# Reading a mixed surface: a three-helix minibinder on a cupredoxin-like domain

How does a small protein hold on to a surface that is greasy in one place, charged in the next, and bare glycine in between? The target, an EfeO-type cupredoxin-like domain-containing protein from Telluria group, poses that problem. Its strands and loops offer nonpolar side chains, an arginine, a tyrosine and several histidines. A binder must cover the greasy parts without burying a charge there, and still answer the polar ones.

Target sequence: MRLPCPHWLFATLTLLAGIPVWAAQQSASFDVKQQRIANPAPTVRVPQGDTLVLELRSDAPLELHLHGYDLMFSLKPGAPGRLQLQARVLGRFPLAAHGKGQHHAPALLYVEVTPR

Starting binder, 72 residues: MPYRFTREELRAQADALEAMRDAGEATPDEERLYRLYRRALAGEYDEGLNRRIRRQYRRVYGHDAPPYAAEA

A model of the two together, with the target as the first chain:
């Protein structure tokens, strides 16, 4: 939408694409090697109400599960995976490899949703 | 009015704690919080249990529970 010629830098500044809506976007990137990011597993903190975007790369195929938010996604070597979640529920939520029912893999990382 | 976690929130938080328990990564305080969530999900969620949950939540996370914690 174009604004009339007079007086208008305001709407243009509002259209700066880097300002998401009222819930901010948080982002983080990690490399997964041998089903591990770091020891101990890192914690990504997100204020409640914000959107989190995780970008993950893995040296091997992985099926990942963010427990609590019940999000699943796959990583393939050579291509980053992207997980997006709306951080509505408080707590600390492990992201772990999804095993064949009897595998209780340690968390690769934790997402901690904190009160604002 | 004291905030109560919704059933959806209780389930999400309990699922996360269960995963940590199953991986052998839950602390004793997290174990206690998990058990309280299980009681709430099983239909025992009254004012007394809510107070215990909010207290244990603070012990585990070091801060008050959800945006209405100021009422507690």
């Amino acid at each position: 939408m174009r604004l009339p010629c007079p007086h208008w830098l305001f709407a243009t500044l509002t259209l700066l694409a880097g300002i998401p809506v009222w819930a901010a976007q948080q982002s983080a990137s990690f490399d997964v090697k041998q089903q591990r990011i770091a020891n101990p597993a890192p914690t990504v903190r997100v204020p409640q109400g914000d959107t989190l975007v995780l970008e993950l790369r893995s040296d091997a195929p992985l099926e990942l599960h963010l427990h609590g938010y019940d999000l699943m996604f796959s990583l393939k070597p050579g291509a980053p995976g992207r997980l997006q979640l709306q951080a509505r529920v408080l707590g600390r939520f492990p992201l772990a490899a999804h095993g064949k029912g009897q595998h209780h893999a340690p968390a690769l990382l934790y997402v901690e949703v904190t009160p604002r | 009015m004291p905030y109560r976690f919704t059933r959806e929130e209780l389930r999400a938080q309990a699922d996360a704690l269960e995963a940590m328990r199953d991986a052998g990564e839950a602390t004793p305080d997290e174990e206690r919080l998990y058990r309280l969530y299980r009681r709430a999900l099983a239909g025992e969620y009254d004012e007394g249990l809510n107070r215990r949950i909010r207290r244990q939540y603070r012990r585990v996370y070091g801060h008050d529970a959800p945006p209405y914690a100021a009422e507690a």

Every structure and effect described here is calculated from modelled interfaces; nothing has been measured, and whether any of these designs really binds is unknown.

In the starting model, the binder's helix 1 supplies most of the contacts, E30 on helix 2 pairs with the target's R92, and helix 3 and the closing loop reach G91, L90 and P115. This design is the first template. Each mutant is built on the current template, and replaces it only if predicted to be better.

## Along helix 1

Is the mutant E9W, Q13Y, A16K, M20W predicted to compromise recognition of the target? Yes, severely. In the template these helix 1 residues meet the target in turn: E9 packs against V89, the Q13 side chain hydrogen-bonds to the backbone of L90, A16 sits on F93 and M20 on Y110. The model finds no trustworthy placement for the mutant, so its new contacts can't be described. A lysine facing the F93 ring may be part of the trouble, but four changes arrive together and none can be singled out.

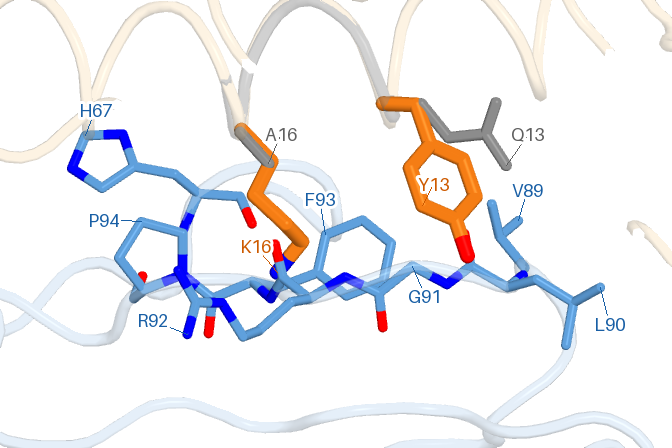
Close-up of Q13Y and A16K laid onto the template's pose, with old side chains gray, new ones orange and target residues blue, among them V89, L90 and F93. Each close-up shows one of several predicted models, with close polar atoms joined by dashes; the text goes by what most predictions agree on, which may be fewer bonds.

Compare the mutant A19F, E30Q, Y61E, A65F with the template: which is predicted to bind more tightly? The template, by a wide margin. On helix 1, F19 keeps A19's contact with H67 and adds P94, A96 and A107. In the closing loop, F65 gains L90. But Q30 on helix 2 loses the salt bridge to R92, E61 on helix 3 loses G91, the pose shifts, and E25 leaves P106. Glutamine carries no charge to pair with arginine, which is one plausible cost among several.

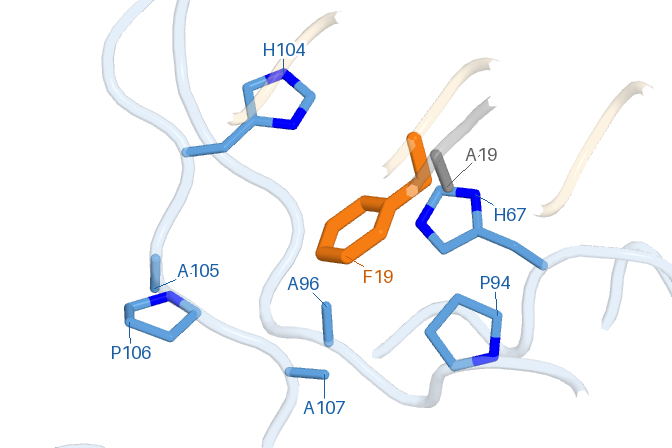
Close-up of A19F beside the target's H67, P94, A96 and A107.

Does Q13L improve the predicted fit with the target? No, it is about as good as before. The hydrogen bond to L90's backbone disappears, and L13 packs on V89 and F93 instead; elsewhere, D22 loses H104. Perhaps the nonpolar packing roughly repays the lost polar contact. The template stays as it was.

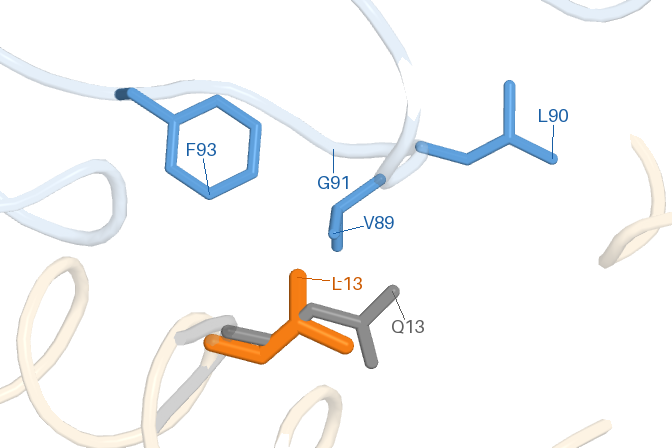
Close-up of Q13L beside the target's V89, L90 and F93.

Is the mutant E9L, A19L, M20F predicted to compromise recognition? Yes, badly. The template places E9 on V89, A19 on H67 and M20 on Y110, all from helix 1. No reliable pose emerges for the mutant, so the fate of those contacts is unknown. Leucine is bulkier than alanine, and crowding at position 19 is possible, though the other two changes may matter as much.

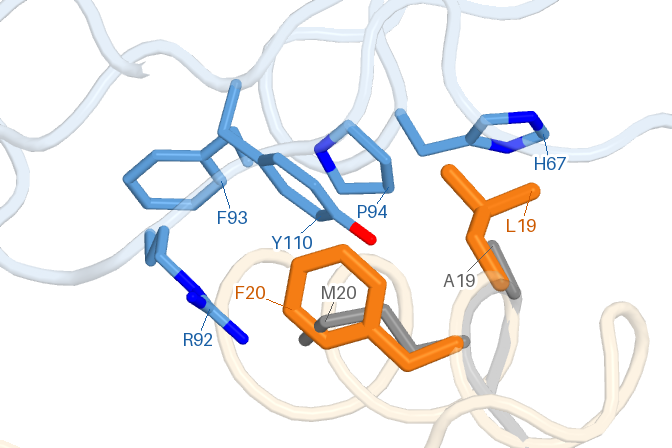
Close-up of A19L and M20F laid onto the template's pose, beside the target's H67, P94 and Y110.

Compare D15S with the template: which is predicted to bind more tightly? Neither; they look equivalent. D15, also on helix 1, only grazes H67 and G68, and S15 touches G68 and D70 just as lightly. With so little contact on either side of the change, a small effect is unsurprising. The template keeps D15.

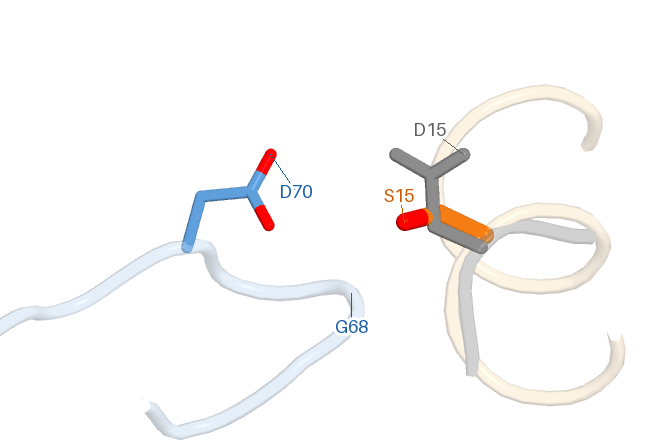
Close-up of D15S beside the target's G68 and D70.

## Helix 3, helix 1 and the loop that follows it

Does Y57A improve predicted complementarity with the target? No, binding is expected to worsen. Y57 on helix 3 makes only slight contact with L90 and G91, yet A57 reaches neither, and P66 in the closing loop also comes away from L90. Alanine has far less nonpolar surface to offer L90, which probably explains part of the loss.

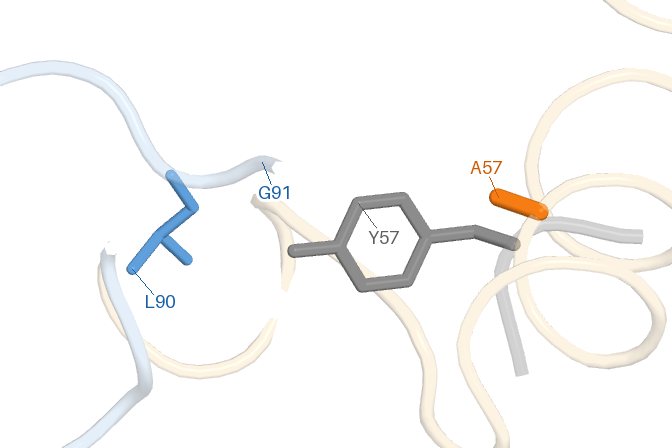
Close-up of Y57A beside the target's L90 and G91.

Is the mutant A16F, A19P, D22E predicted to compromise recognition? Yes, heavily. In the template, A16 rests on F93, A19 on H67 and D22 on H104. The mutant has no dependable pose to compare. Proline fits poorly within a helix, so A19P is a reasonable suspect, but the three changes are not separated.

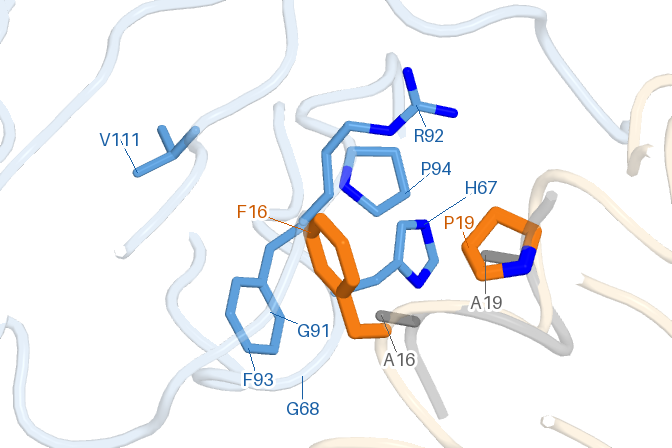
Close-up of A16F and A19P laid onto the template's pose, beside the target's H67, F93 and P94.

Compare the mutant A19N, M20G, E25L, P66E with the template: which has the stronger predicted binding? The template, by far. Its A19 meets H67, its M20 meets Y110, its P66 meets L90, and its E25, in the loop after helix 1, packs on P106 while hydrogen-bonding to Y110. The mutant's placement is too uncertain to read. Leucine's side chain can't form that hydrogen bond, one likely loss among four changes.

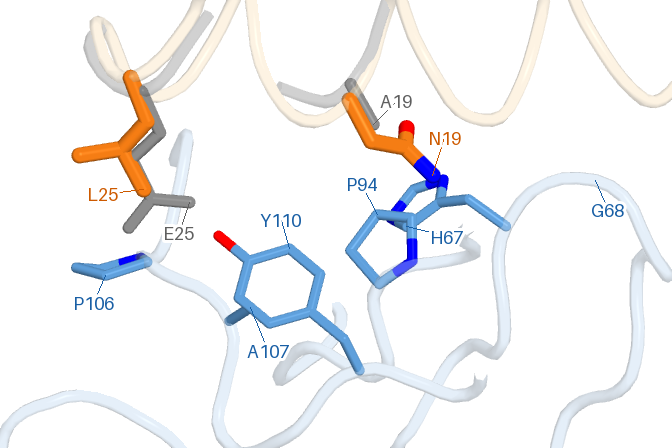
Close-up of A19N and E25L laid onto the template's pose, beside the target's H67, P106 and Y110.

## Around L90 and R92

Does A65Y improve the predicted fit with the target? Yes, plainly. A65 in the closing loop has no lasting contact with the target; Y65 packs on L90. A large aromatic ring can cover nonpolar surface that alanine leaves open, and here the change stands alone, so the predicted gain belongs to it. Y65 joins the template.

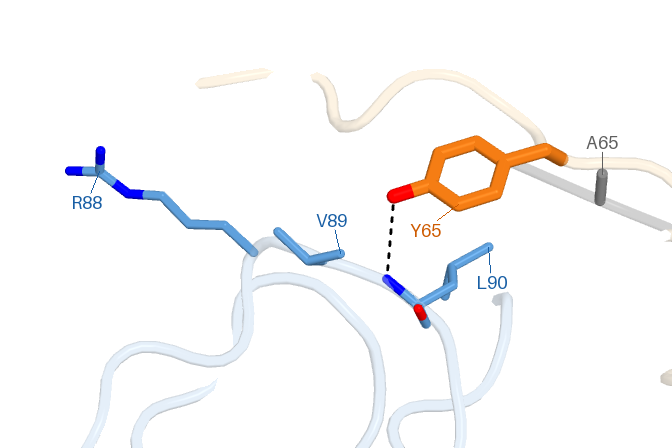
Close-up of A65Y beside the target's R88, V89 and L90.

Is the mutant D15S, Y57F, H63F predicted to compromise recognition? No, recognition improves. S15 touches the target more lightly than D15, which packs on G68 in this template. F57 turns Y57's slight contact into packing on L90, and F63, in the closing loop, keeps H63's contact with P115 while adding L90 and T114. The model also gains an E30 salt bridge with R92 and packing of Y61 on R92. Added nonpolar surface around L90 is a likely contributor, but the credit can't be divided. All three changes enter the template.

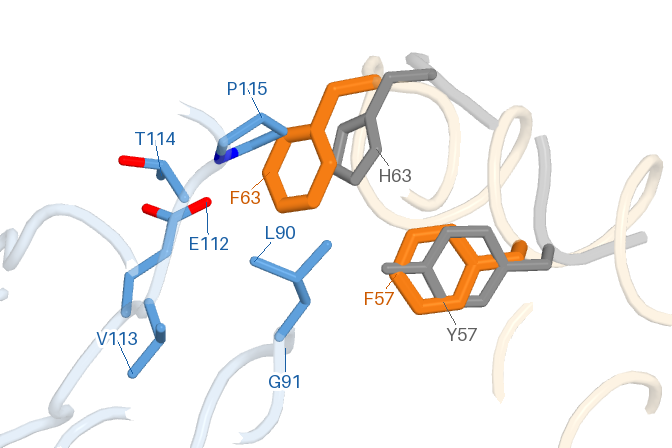
Close-up of Y57F and H63F beside the target's L90, T114 and P115.

Compare the mutant E9I, M20G, E25K, Y61M with the template: which is predicted to bind more tightly? The template, by a large margin. There, E9 packs on V89, M20 on Y110 and Y61 on G91 and R92, while E25 packs on P106 and hydrogen-bonds to Y110. The mutant yields no pose worth interpreting. Glycine offers Y110 no side chain to pack against, a possible cause that this combination can't isolate.

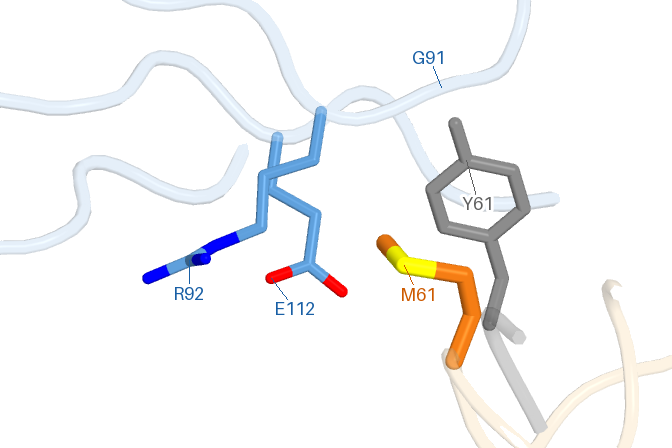
Close-up of Y61M beside the target's G91, R92 and E112.

Does P66K improve predicted complementarity? No, binding is expected to be unchanged. P66 gives up its packing on L90, and K66 hydrogen-bonds to Q48 through its own backbone. Nearby, Y68 now reaches Q48, G49 and R88, while E9 and Q13 both leave V89. These gains and losses may simply offset each other. The template keeps P66.

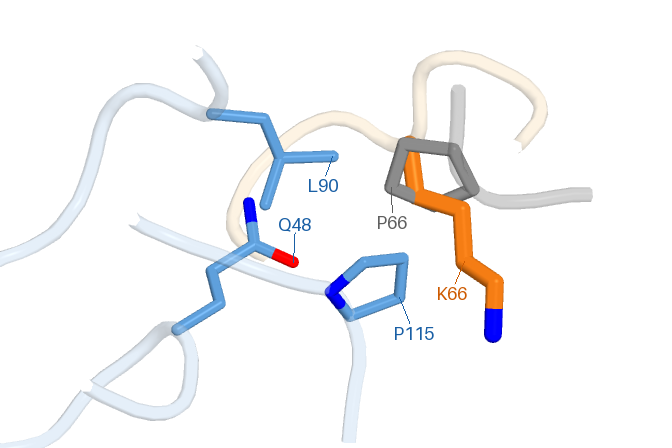
Close-up of P66K beside the target's Q48, L90 and P115.

## From F93 to the Q48 edge

Is A16D predicted to compromise recognition? Yes, drastically, and this time a single change is responsible. A16 packs on F93 from the middle of helix 1; with D16, the model no longer commits to a pose. A negative charge is poorly suited to a nonpolar aromatic neighbour, which probably accounts for much of the damage.

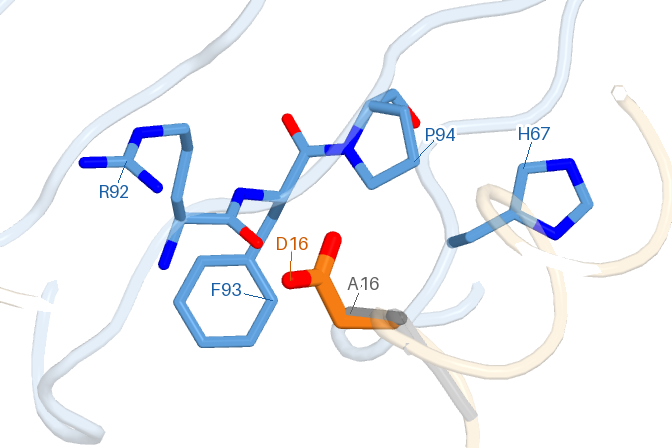
Close-up of A16D laid onto the template's pose, beside the target's H67, F93 and P94.

Compare the mutant Q13L, D22E, E31D, P66K with the template: which is predicted to bind more tightly? The mutant does. L13 keeps Q13's packing on V89 and adds F93, but gives up the hydrogen bond to L90's backbone. E22 still packs on H104, without the backbone hydrogen bond that D22 made. Position 31 on helix 2 touches nothing before or after. K66 trades L90 for a backbone hydrogen bond to Q48, Y68 gains Q48, G49 and R88, and E9 loses V89. Q13L and P66K each looked neutral alone, so the contacts don't settle where the gain arises. All four changes enter the template.

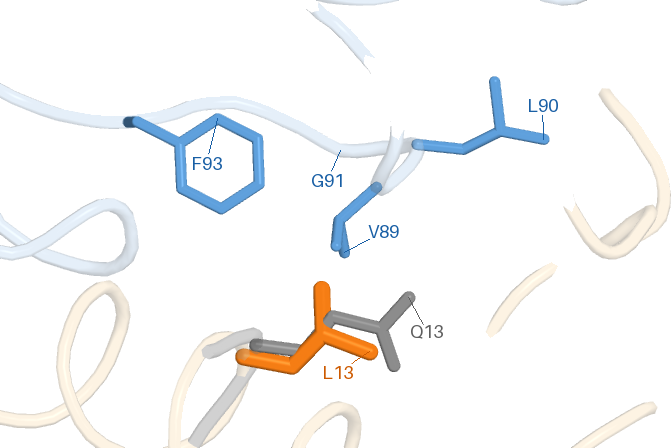
Close-up of Q13L beside the target's V89, L90 and F93.

Does the mutant A16G, E25R, F57M, K66N improve the predicted fit? No, it worsens greatly. The template has A16 on F93, F57 on L90, E25 at P106 and Y110, and K66's backbone bonded to Q48. None of these can be traced in the mutant, whose pose is unreliable. E25R reverses a charge beside Y110, which may hurt, but the four changes remain entangled.

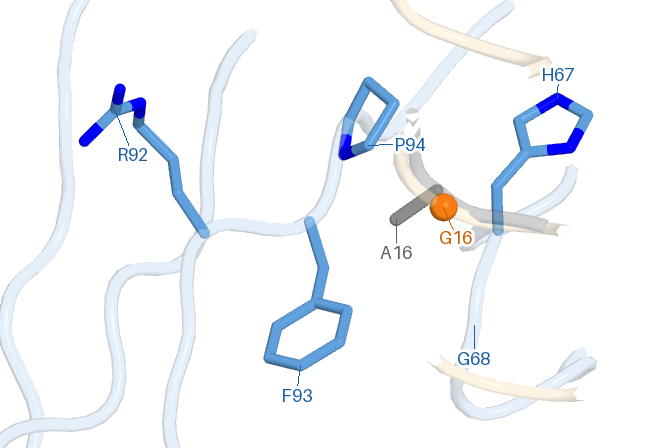
Close-up of A16G laid onto the template's pose, beside the target's G68, F93 and P94.

Is the mutant E22D, E25D, Y61L, Y68A predicted to compromise recognition? No, recognition is essentially unaffected. D22 and D25 only graze the areas around H104 and P106 that their longer predecessors packed on, and E25's hydrogen bond to Y110 goes. L61 keeps G91 but not R92, and A68 keeps only Q48. In return, E9 packs on V89 and Y65's side chain hydrogen-bonds to L90's backbone, which perhaps compensates. The template is unchanged.

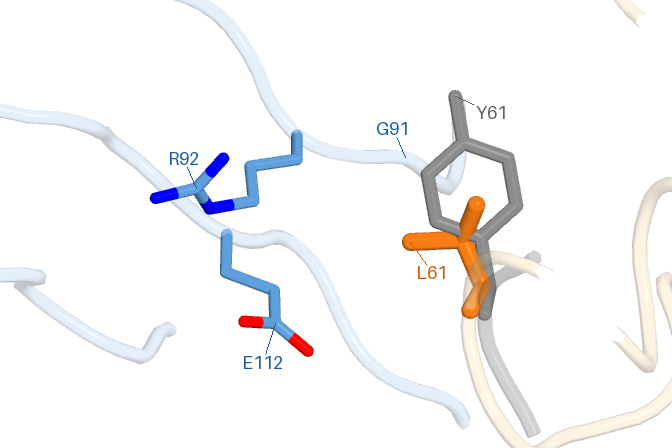
Close-up of Y61L beside the target's G91, R92 and E112.

The overall best is therefore the template carrying Q13L, D15S, D22E, E31D, Y57F, H63F, A65Y and P66K, predicted to be far better than the starting design.

Final binder: MPYRFTREELRALASALEAMREAGEATPDEDRLYRLYRRALAGEYDEGLNRRIRRQFRRVYGFDYKPYAAEA

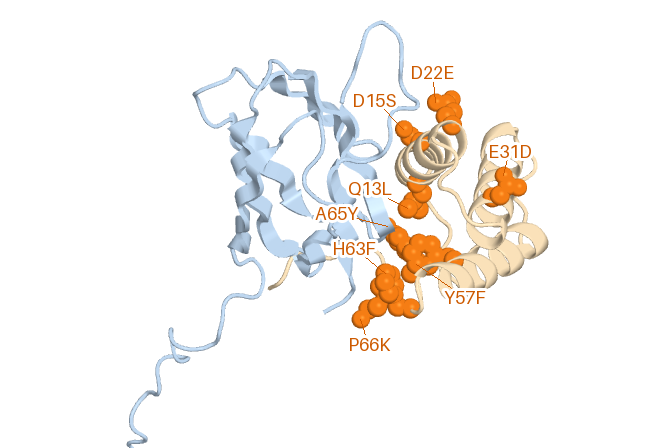
The whole final complex, with the target pale blue, the binder pale orange and the side chains that differ from the start shown as orange spheres.

## What this target wants from a binder

The predictions favor a small, uncharged residue at binder position 16, against the target's F93. Aspartate alone is ruinous there; lysine, phenylalanine and glycine appear only in failing combinations, so the case against them is weaker. A19 by H67 and M20 by Y110 are also best left alone, though no mutant tests either by itself.

Around L90, the predictions favor aromatic side chains. Y65 helps on its own, losing the ring at 57 hurts, and F57 and F63 arrive in a mutant that improves. An aromatic contact isn't sufficient, though: F65 also reaches L90 in a mutant that fails.

Position 13 accepts glutamine or leucine, and 66 accepts proline or lysine, with little predicted difference when changed alone. An acid at 25 looks prudent near Y110: aspartate is tolerated in company, while leucine, lysine and arginine occur only in failures. Keeping E30 opposite R92 is sensible on charge grounds, but its one replacement came with three other changes.

Above all, avoid placing a charge against F93, and be wary of changing several helix 1 contacts at once.